# Side-chain replacements in a nanobody designed against quinol monooxygenase

The target was quinol monooxygenase.

Target sequence: MENVVITAVLSSKPGMEESLYKVLQKVVEPSRNEEGCMTYQLHQSLDDVGTFIFYEIWKNEEAVQSHIMSEHYKAYREQAESLIETRHVYRMKMV

Starting nanobody, numbered sequentially rather than by an antibody scheme: QVQLVESGGGLVQPGRSLRLSCAASGYTISTELMAWYRQAPGKQRELVASISSSGITAYADSVKGRFTISRDNGKNTVYLQMNSLKPEDTAVYYCNVVYENYWGQGTQVTVSS

All structures and binding changes described here were computed, not measured.

Trial 1. The replacement p.Leu33Glu put a charge in CDR1, where leucine had rested against target Val64 and Gln65. The variant was likely a far poorer binder than the parent sequence, meaning the best design so far. It could not be placed reliably, perhaps because a carboxylate suited this partly nonpolar site badly.

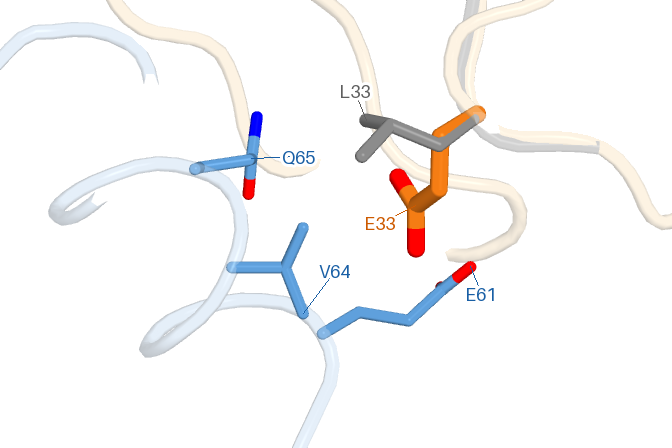
The p.Leu33Glu variant laid onto the earlier pose, with the old side chain gray, the new one orange, and target Glu61, Val64 and Gln65 blue. These views use one predicted model apiece and draw its polar contacts as dashes; the discussion ignores those that don't recur across predictions.

Trial 2. In CDR2, p.Ser52His + p.Ile56Thr altered a serine touching target Glu61 and an isoleucine that met Glu62 and bonded through its backbone to Gln65. The pair was predicted to be strongly affinity-reducing. No dependable pose emerged; crowding by histidine or lost isoleucine packing may have contributed.

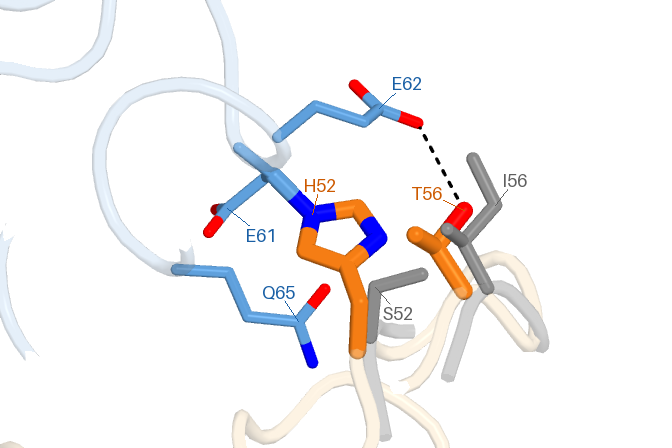
The p.Ser52His + p.Ile56Thr sites with target Glu61, Glu62 and Gln65.

Trial 3. The combination p.Ser53Tyr + p.Tyr99Asn changed two hydrogen-bond partners of target Glu61. The CDR3 tyrosine had also covered target strand residues Val4, Ile6 and Arg91. Against the parent sequence, the variant ranked lower for predicted binding. Its placement was uncertain, but small, polar asparagine probably could not reproduce the ring's packing.

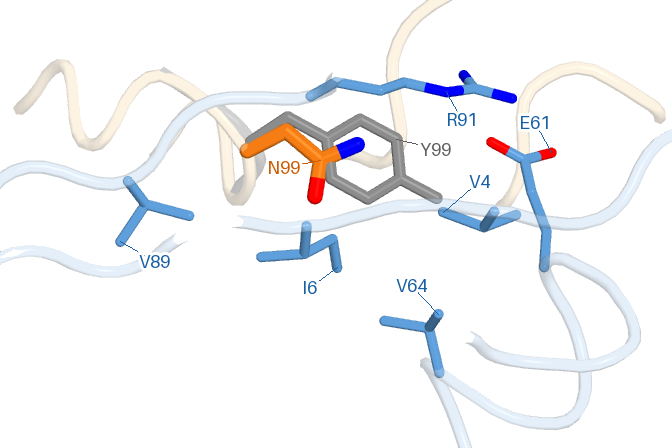
The p.Tyr99Asn site laid onto the earlier pose, with target Val4, Ile6, Glu61 and Arg91.

Trial 4. The replacement p.Tyr59Trp enlarged a CDR2 residue that only grazed target Met69. This was a roughly neutral change for modelled binding and was not retained. Tryptophan made equally marginal contact, suggesting a peripheral position.

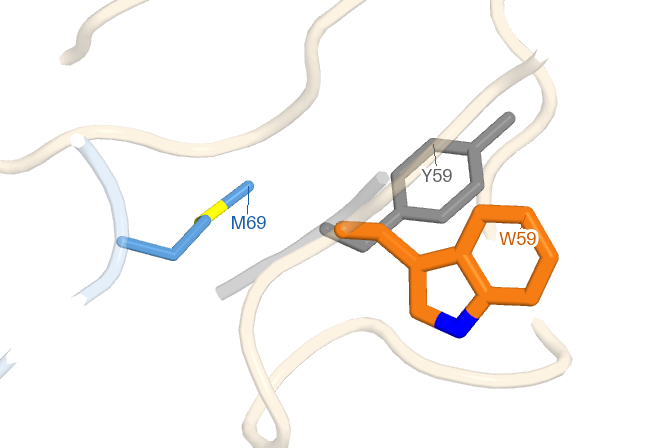
The p.Tyr59Trp site with target Met69.

Trial 5. With p.Ser50Asn + p.Ser52Asp, CDR2 exchanged one serine hydrogen-bonded to target Gln65 and another lying against Glu61. The predicted interface was much less stable, and no trustworthy pose was found. Aspartate may have repelled target Glu61, although its effect was not isolated.

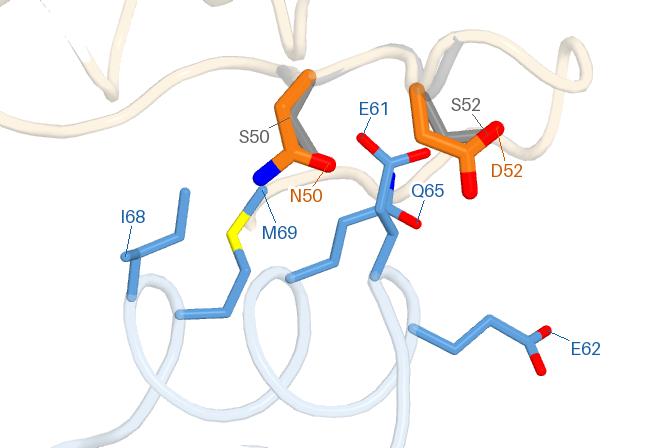
The p.Ser50Asn + p.Ser52Asp variant laid onto the earlier pose, with target Glu61, Glu62 and Gln65.

Trial 6. The pair p.Leu33Ala + p.Ser50Arg shortened the leucine beside target Val64 and Gln65 and replaced the serine bonded to Gln65. Computed binding decreased sharply. The contacts remained unresolved, but alanine could have left a gap, and arginine may have been too long for the serine's place.

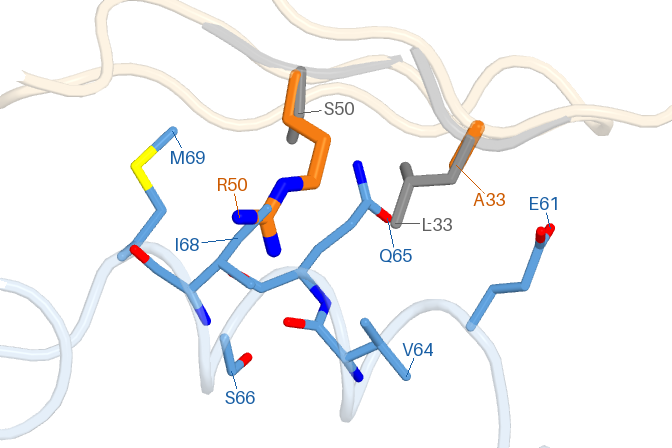
The p.Leu33Ala + p.Ser50Arg variant laid onto the earlier pose, with target Val64, Gln65 and Ile68.

Trial 7. In CDR2, p.Thr57Leu + p.Tyr59Val changed residues that scarcely reached target Gln65 and Met69, respectively. Predicted binding was on par with the parent sequence, which was kept. Binder Tyr99 gained packing against target Glu61, but both new side chains stayed marginal, probably explaining the tolerance.

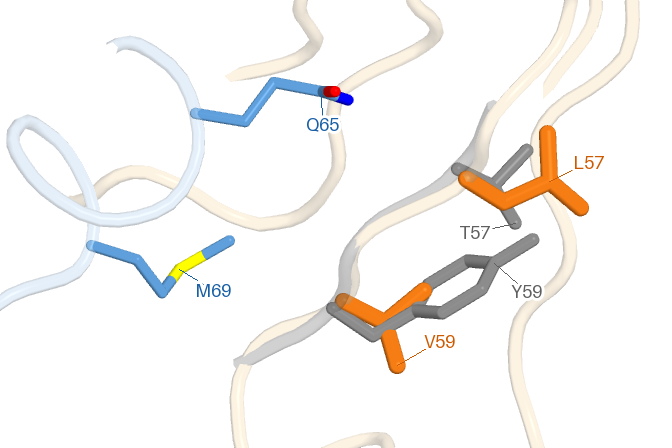
The p.Thr57Leu + p.Tyr59Val sites with target Gln65 and Met69.

Trial 8. The pair p.Ser53Met + p.Tyr99Met removed two hydroxyls bonded to target Glu61, along with the ring over Val4, Ile6 and Arg91. It was computed to be affinity-reducing. With no reliable pose, lost hydrogen bonding could not be distinguished from lost aromatic packing as the cause.

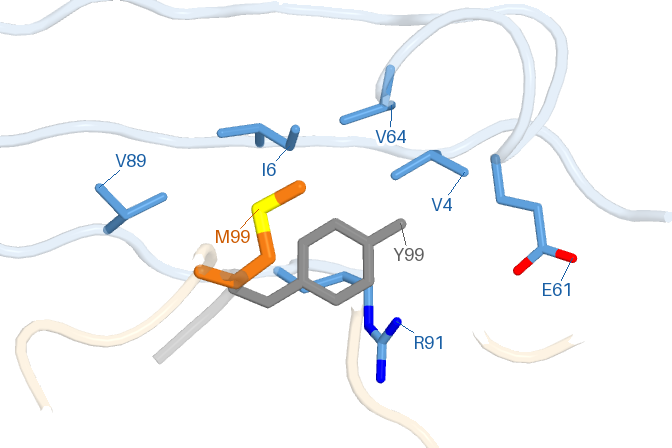
The p.Tyr99Met site with target Val4, Ile6, Glu61 and Arg91.

Trial 9. The combination p.Ser50Thr + p.Tyr99Phe added a methyl to the serine bonded to target Gln65 and removed the tyrosine hydroxyl bonded to Glu61. The variant ranked higher for predicted binding and became the parent sequence. Binder Thr50 kept the Gln65 bond, while Phe99 lay against target Ile6, Val89 and Arg91. Target Glu61 now bonded to binder Ser52 and Ser54 instead of Ser53. Preserving both the hydroxyl at 50 and the ring at 99 plausibly allowed a better fit, though neither replacement could be credited alone.

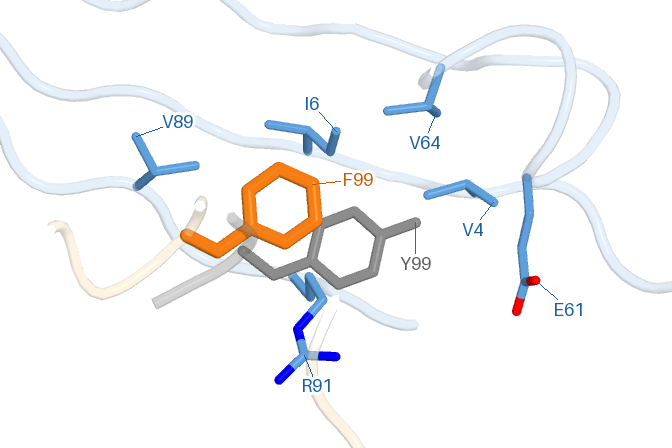
The p.Tyr99Phe site with target Ile6, Glu61, Val89 and Arg91.

Trial 10. In CDR3, p.Val98Trp enlarged a residue that had hardly reached target Ile68. It was a large improvement for predicted binding and was carried forward. Tryptophan packed against Ile68, probably burying nonpolar surface beyond valine's reach. Binder framework residue Gln44 gained hydrogen bonds to target Glu81 and the Glu78 backbone, while binder Thr31, Ser52 and Ser54 lost theirs, suggesting that the whole interface had adjusted.

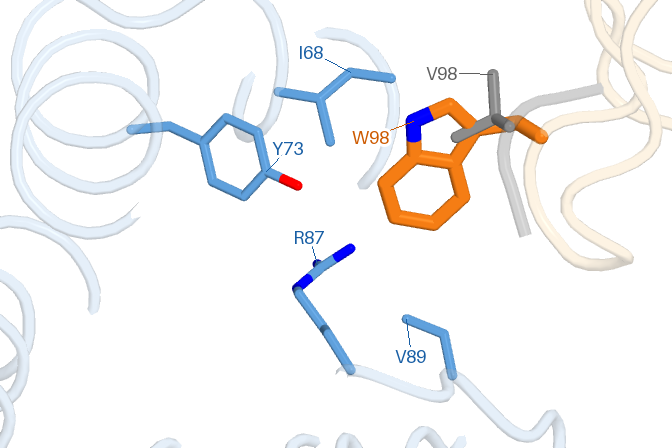
The p.Val98Trp site with target Ile68, Tyr73, Arg87 and Val89.

Trial 11. The pair p.Thr31Arg + p.Phe99Trp altered a CDR1 threonine skimming target Arg91 and the ring on Ile6, Val89 and Arg91. The modelled interface was much less stable. Binder Arg31 remained peripheral, and Trp99 retained only the Val89 contact. Binder Glu100 switched its salt bridge from target Arg91 to Arg77. The larger ring may have fitted poorly, or the added positive charge may have been unfavorable near Arg91.

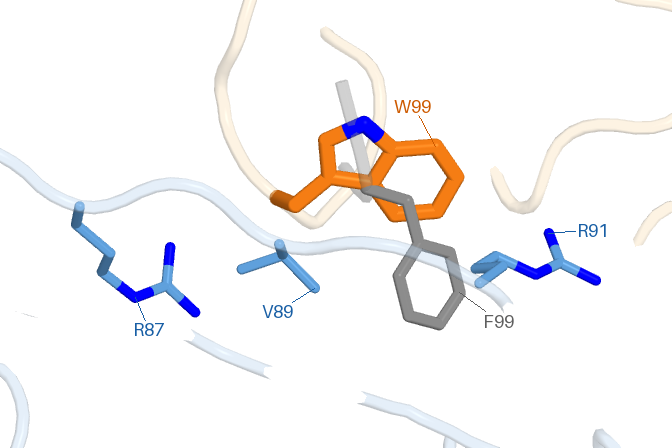
The p.Phe99Trp site, with the earlier binder laid onto the new pose beside target Arg87, Val89 and Arg91.

Trial 12. In CDR2, p.Ile51Leu + p.Ala58Ile changed an isoleucine brushing target Gln65 and an alanine against Met69. Computed binding showed essentially no change, and the parent sequence stood. Binder Leu51 stayed marginal, whereas Ile58 reached target Gln65, Ser66 and Met69. The contacts did not explain why this broader packing brought no gain.

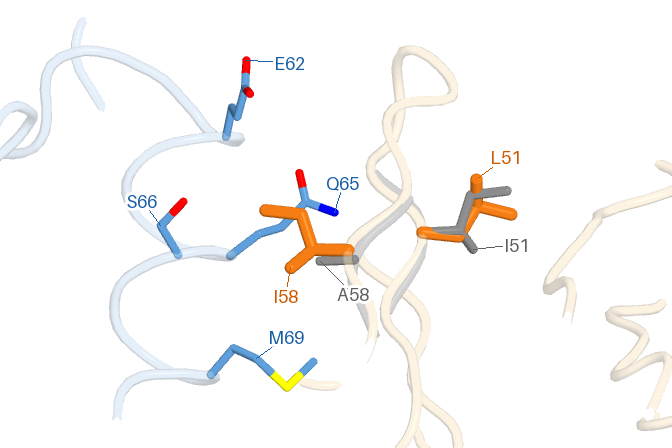
The p.Ile51Leu + p.Ala58Ile sites with target Gln65, Ser66 and Met69.

Trial 13. The pair p.Leu33Gly + p.Thr57Ser removed a side chain resting on target Gln65 and trimmed another that scarcely met it. The variant was predicted to bind more poorly than the parent sequence. Binder Gly33 made a backbone hydrogen bond to target Glu61, but binder Glu100 lost its salt bridge to Arg91. Lost leucine packing and a more flexible backbone were plausible causes.

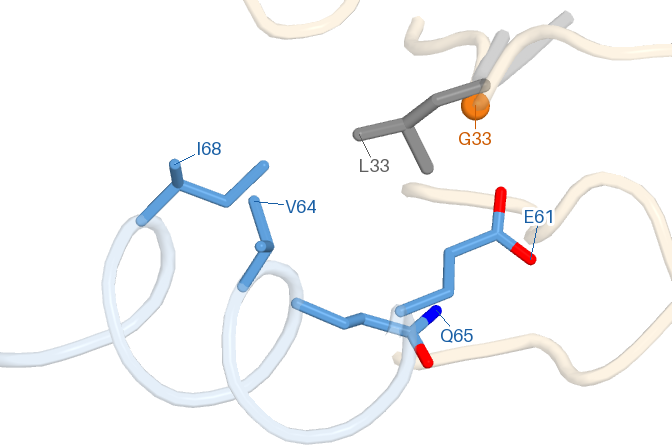
The p.Leu33Gly site with target Glu61, Val64, Gln65 and Ile68.

Trial 14. The combination p.Ala58Met + p.Glu100Arg lengthened the alanine against target Met69 and reversed a CDR3 charge paired with target Arg91. It was predicted to be affinity-enhancing and gave the new parent sequence. Binder Met58 stretched across target Glu62, Gln65, Ser66 and Met69, while Arg100 only grazed Arg91. Flexible methionine may have followed the helix better than branched isoleucine had, but the charge reversal could also have contributed.

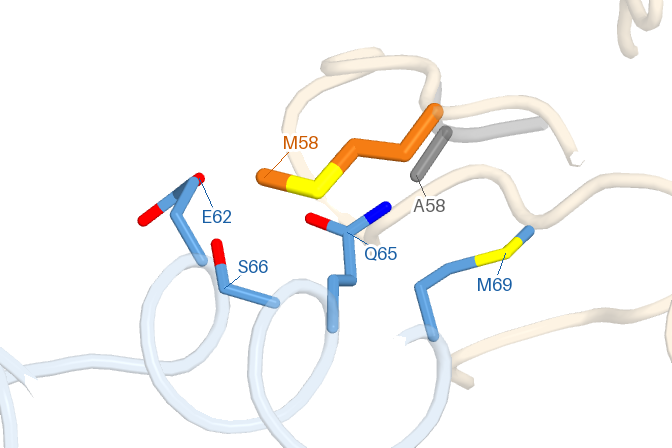
The p.Ala58Met site with target Glu62, Gln65, Ser66 and Met69.

Trial 15. The pair p.Glu32Asp + p.Phe99Leu shortened a CDR1 glutamate salt-bridged to target Arg91 and replaced the ring against Ile6 and Arg91. The variant ranked far below the parent sequence for predicted binding. Binder Asp32 lost the bridge, and Gln44 lost its hydrogen bonds. Binder Leu99 met target Val89 and Arg91 and formed a backbone bond with Val89, but no longer covered Ile6. Insufficient reach at either replaced position may have been responsible.

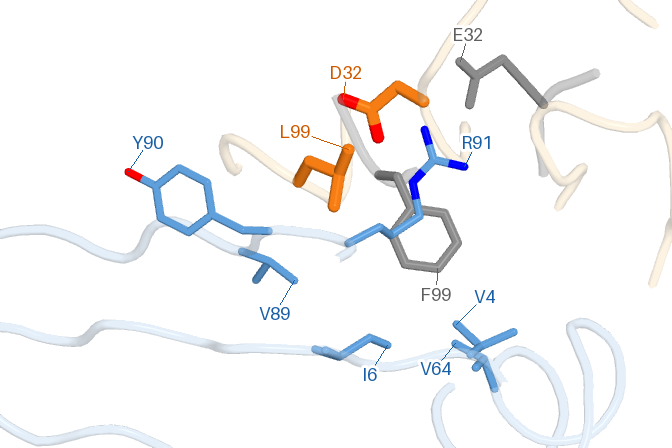
The p.Glu32Asp + p.Phe99Leu sites with target Ile6, Val89 and Arg91.

Trial 16. The combination p.Thr50Ser + p.Trp98Val restored the starting residues where threonine had bonded to target Gln65 and tryptophan had covered Ile68. The predicted interface was far less stable. Binder Ser50 preserved the hydrogen bond, but Val98 made no consistent target contact. Together with trial 10, this pointed to the loss of tryptophan as the likelier cause.

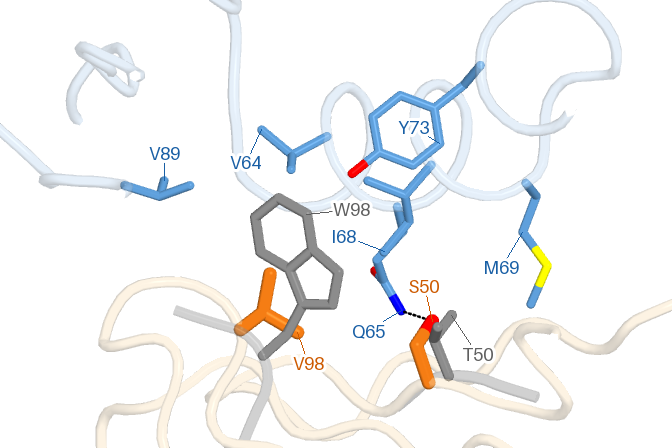
The p.Thr50Ser + p.Trp98Val sites with target Gln65, Ile68 and Tyr73.

The best design was that of trial 14, carrying p.Ser50Thr + p.Ala58Met + p.Val98Trp + p.Tyr99Phe + p.Glu100Arg. It ranked far above the start for predicted binding, with a confidently modelled interface.

Final sequence: QVQLVESGGGLVQPGRSLRLSCAASGYTISTELMAWYRQAPGKQRELVATISSSGITMYADSVKGRFTISRDNGKNTVYLQMNSLKPEDTAVYYCNVWFRNYWGQGTQVTVSS

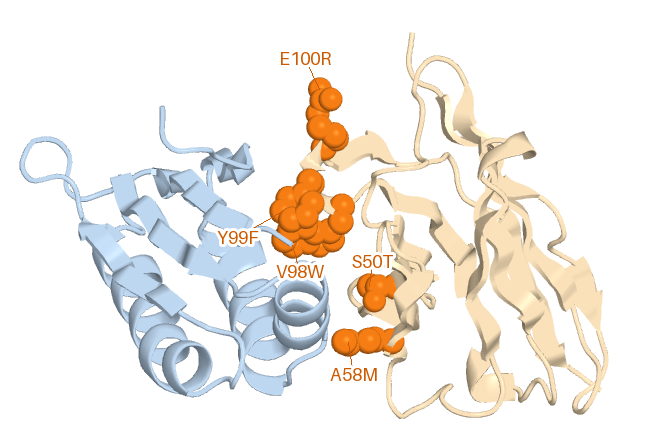
The final complex, with the target pale blue, the binder pale orange and side chains differing from the start as orange spheres.

Overall, the predictions favored a binder that covered the target's nonpolar patches: Trp98 on target Ile68, Phe99 on Ile6 and Arg91, and framework Leu47 on Ile68 and Met69. Only Trp98 showed its benefit as a single replacement. Along the target helix, the preferred design had leucine at binder position 33, methionine at 58, isoleucine at 56, and small hydroxyl side chains at 50 and 52 to 54 facing target Gln65, Glu61 and Glu62. Binder Glu32 supplied an acid long enough to reach target Arg91, and Gln44 bonded to target Glu78 and Glu81.

The predictions disfavored variants with a charged or very small residue at binder position 33, larger or charged replacements at 52 and 53, asparagine or arginine at 50, a shorter acid at 32, or tryptophan or a nonaromatic residue at 99. Most of these came in pairs, so individual blame remained an inference. Positions 51, 57 and 59 tolerated change in the neutral trials but offered no predicted gain.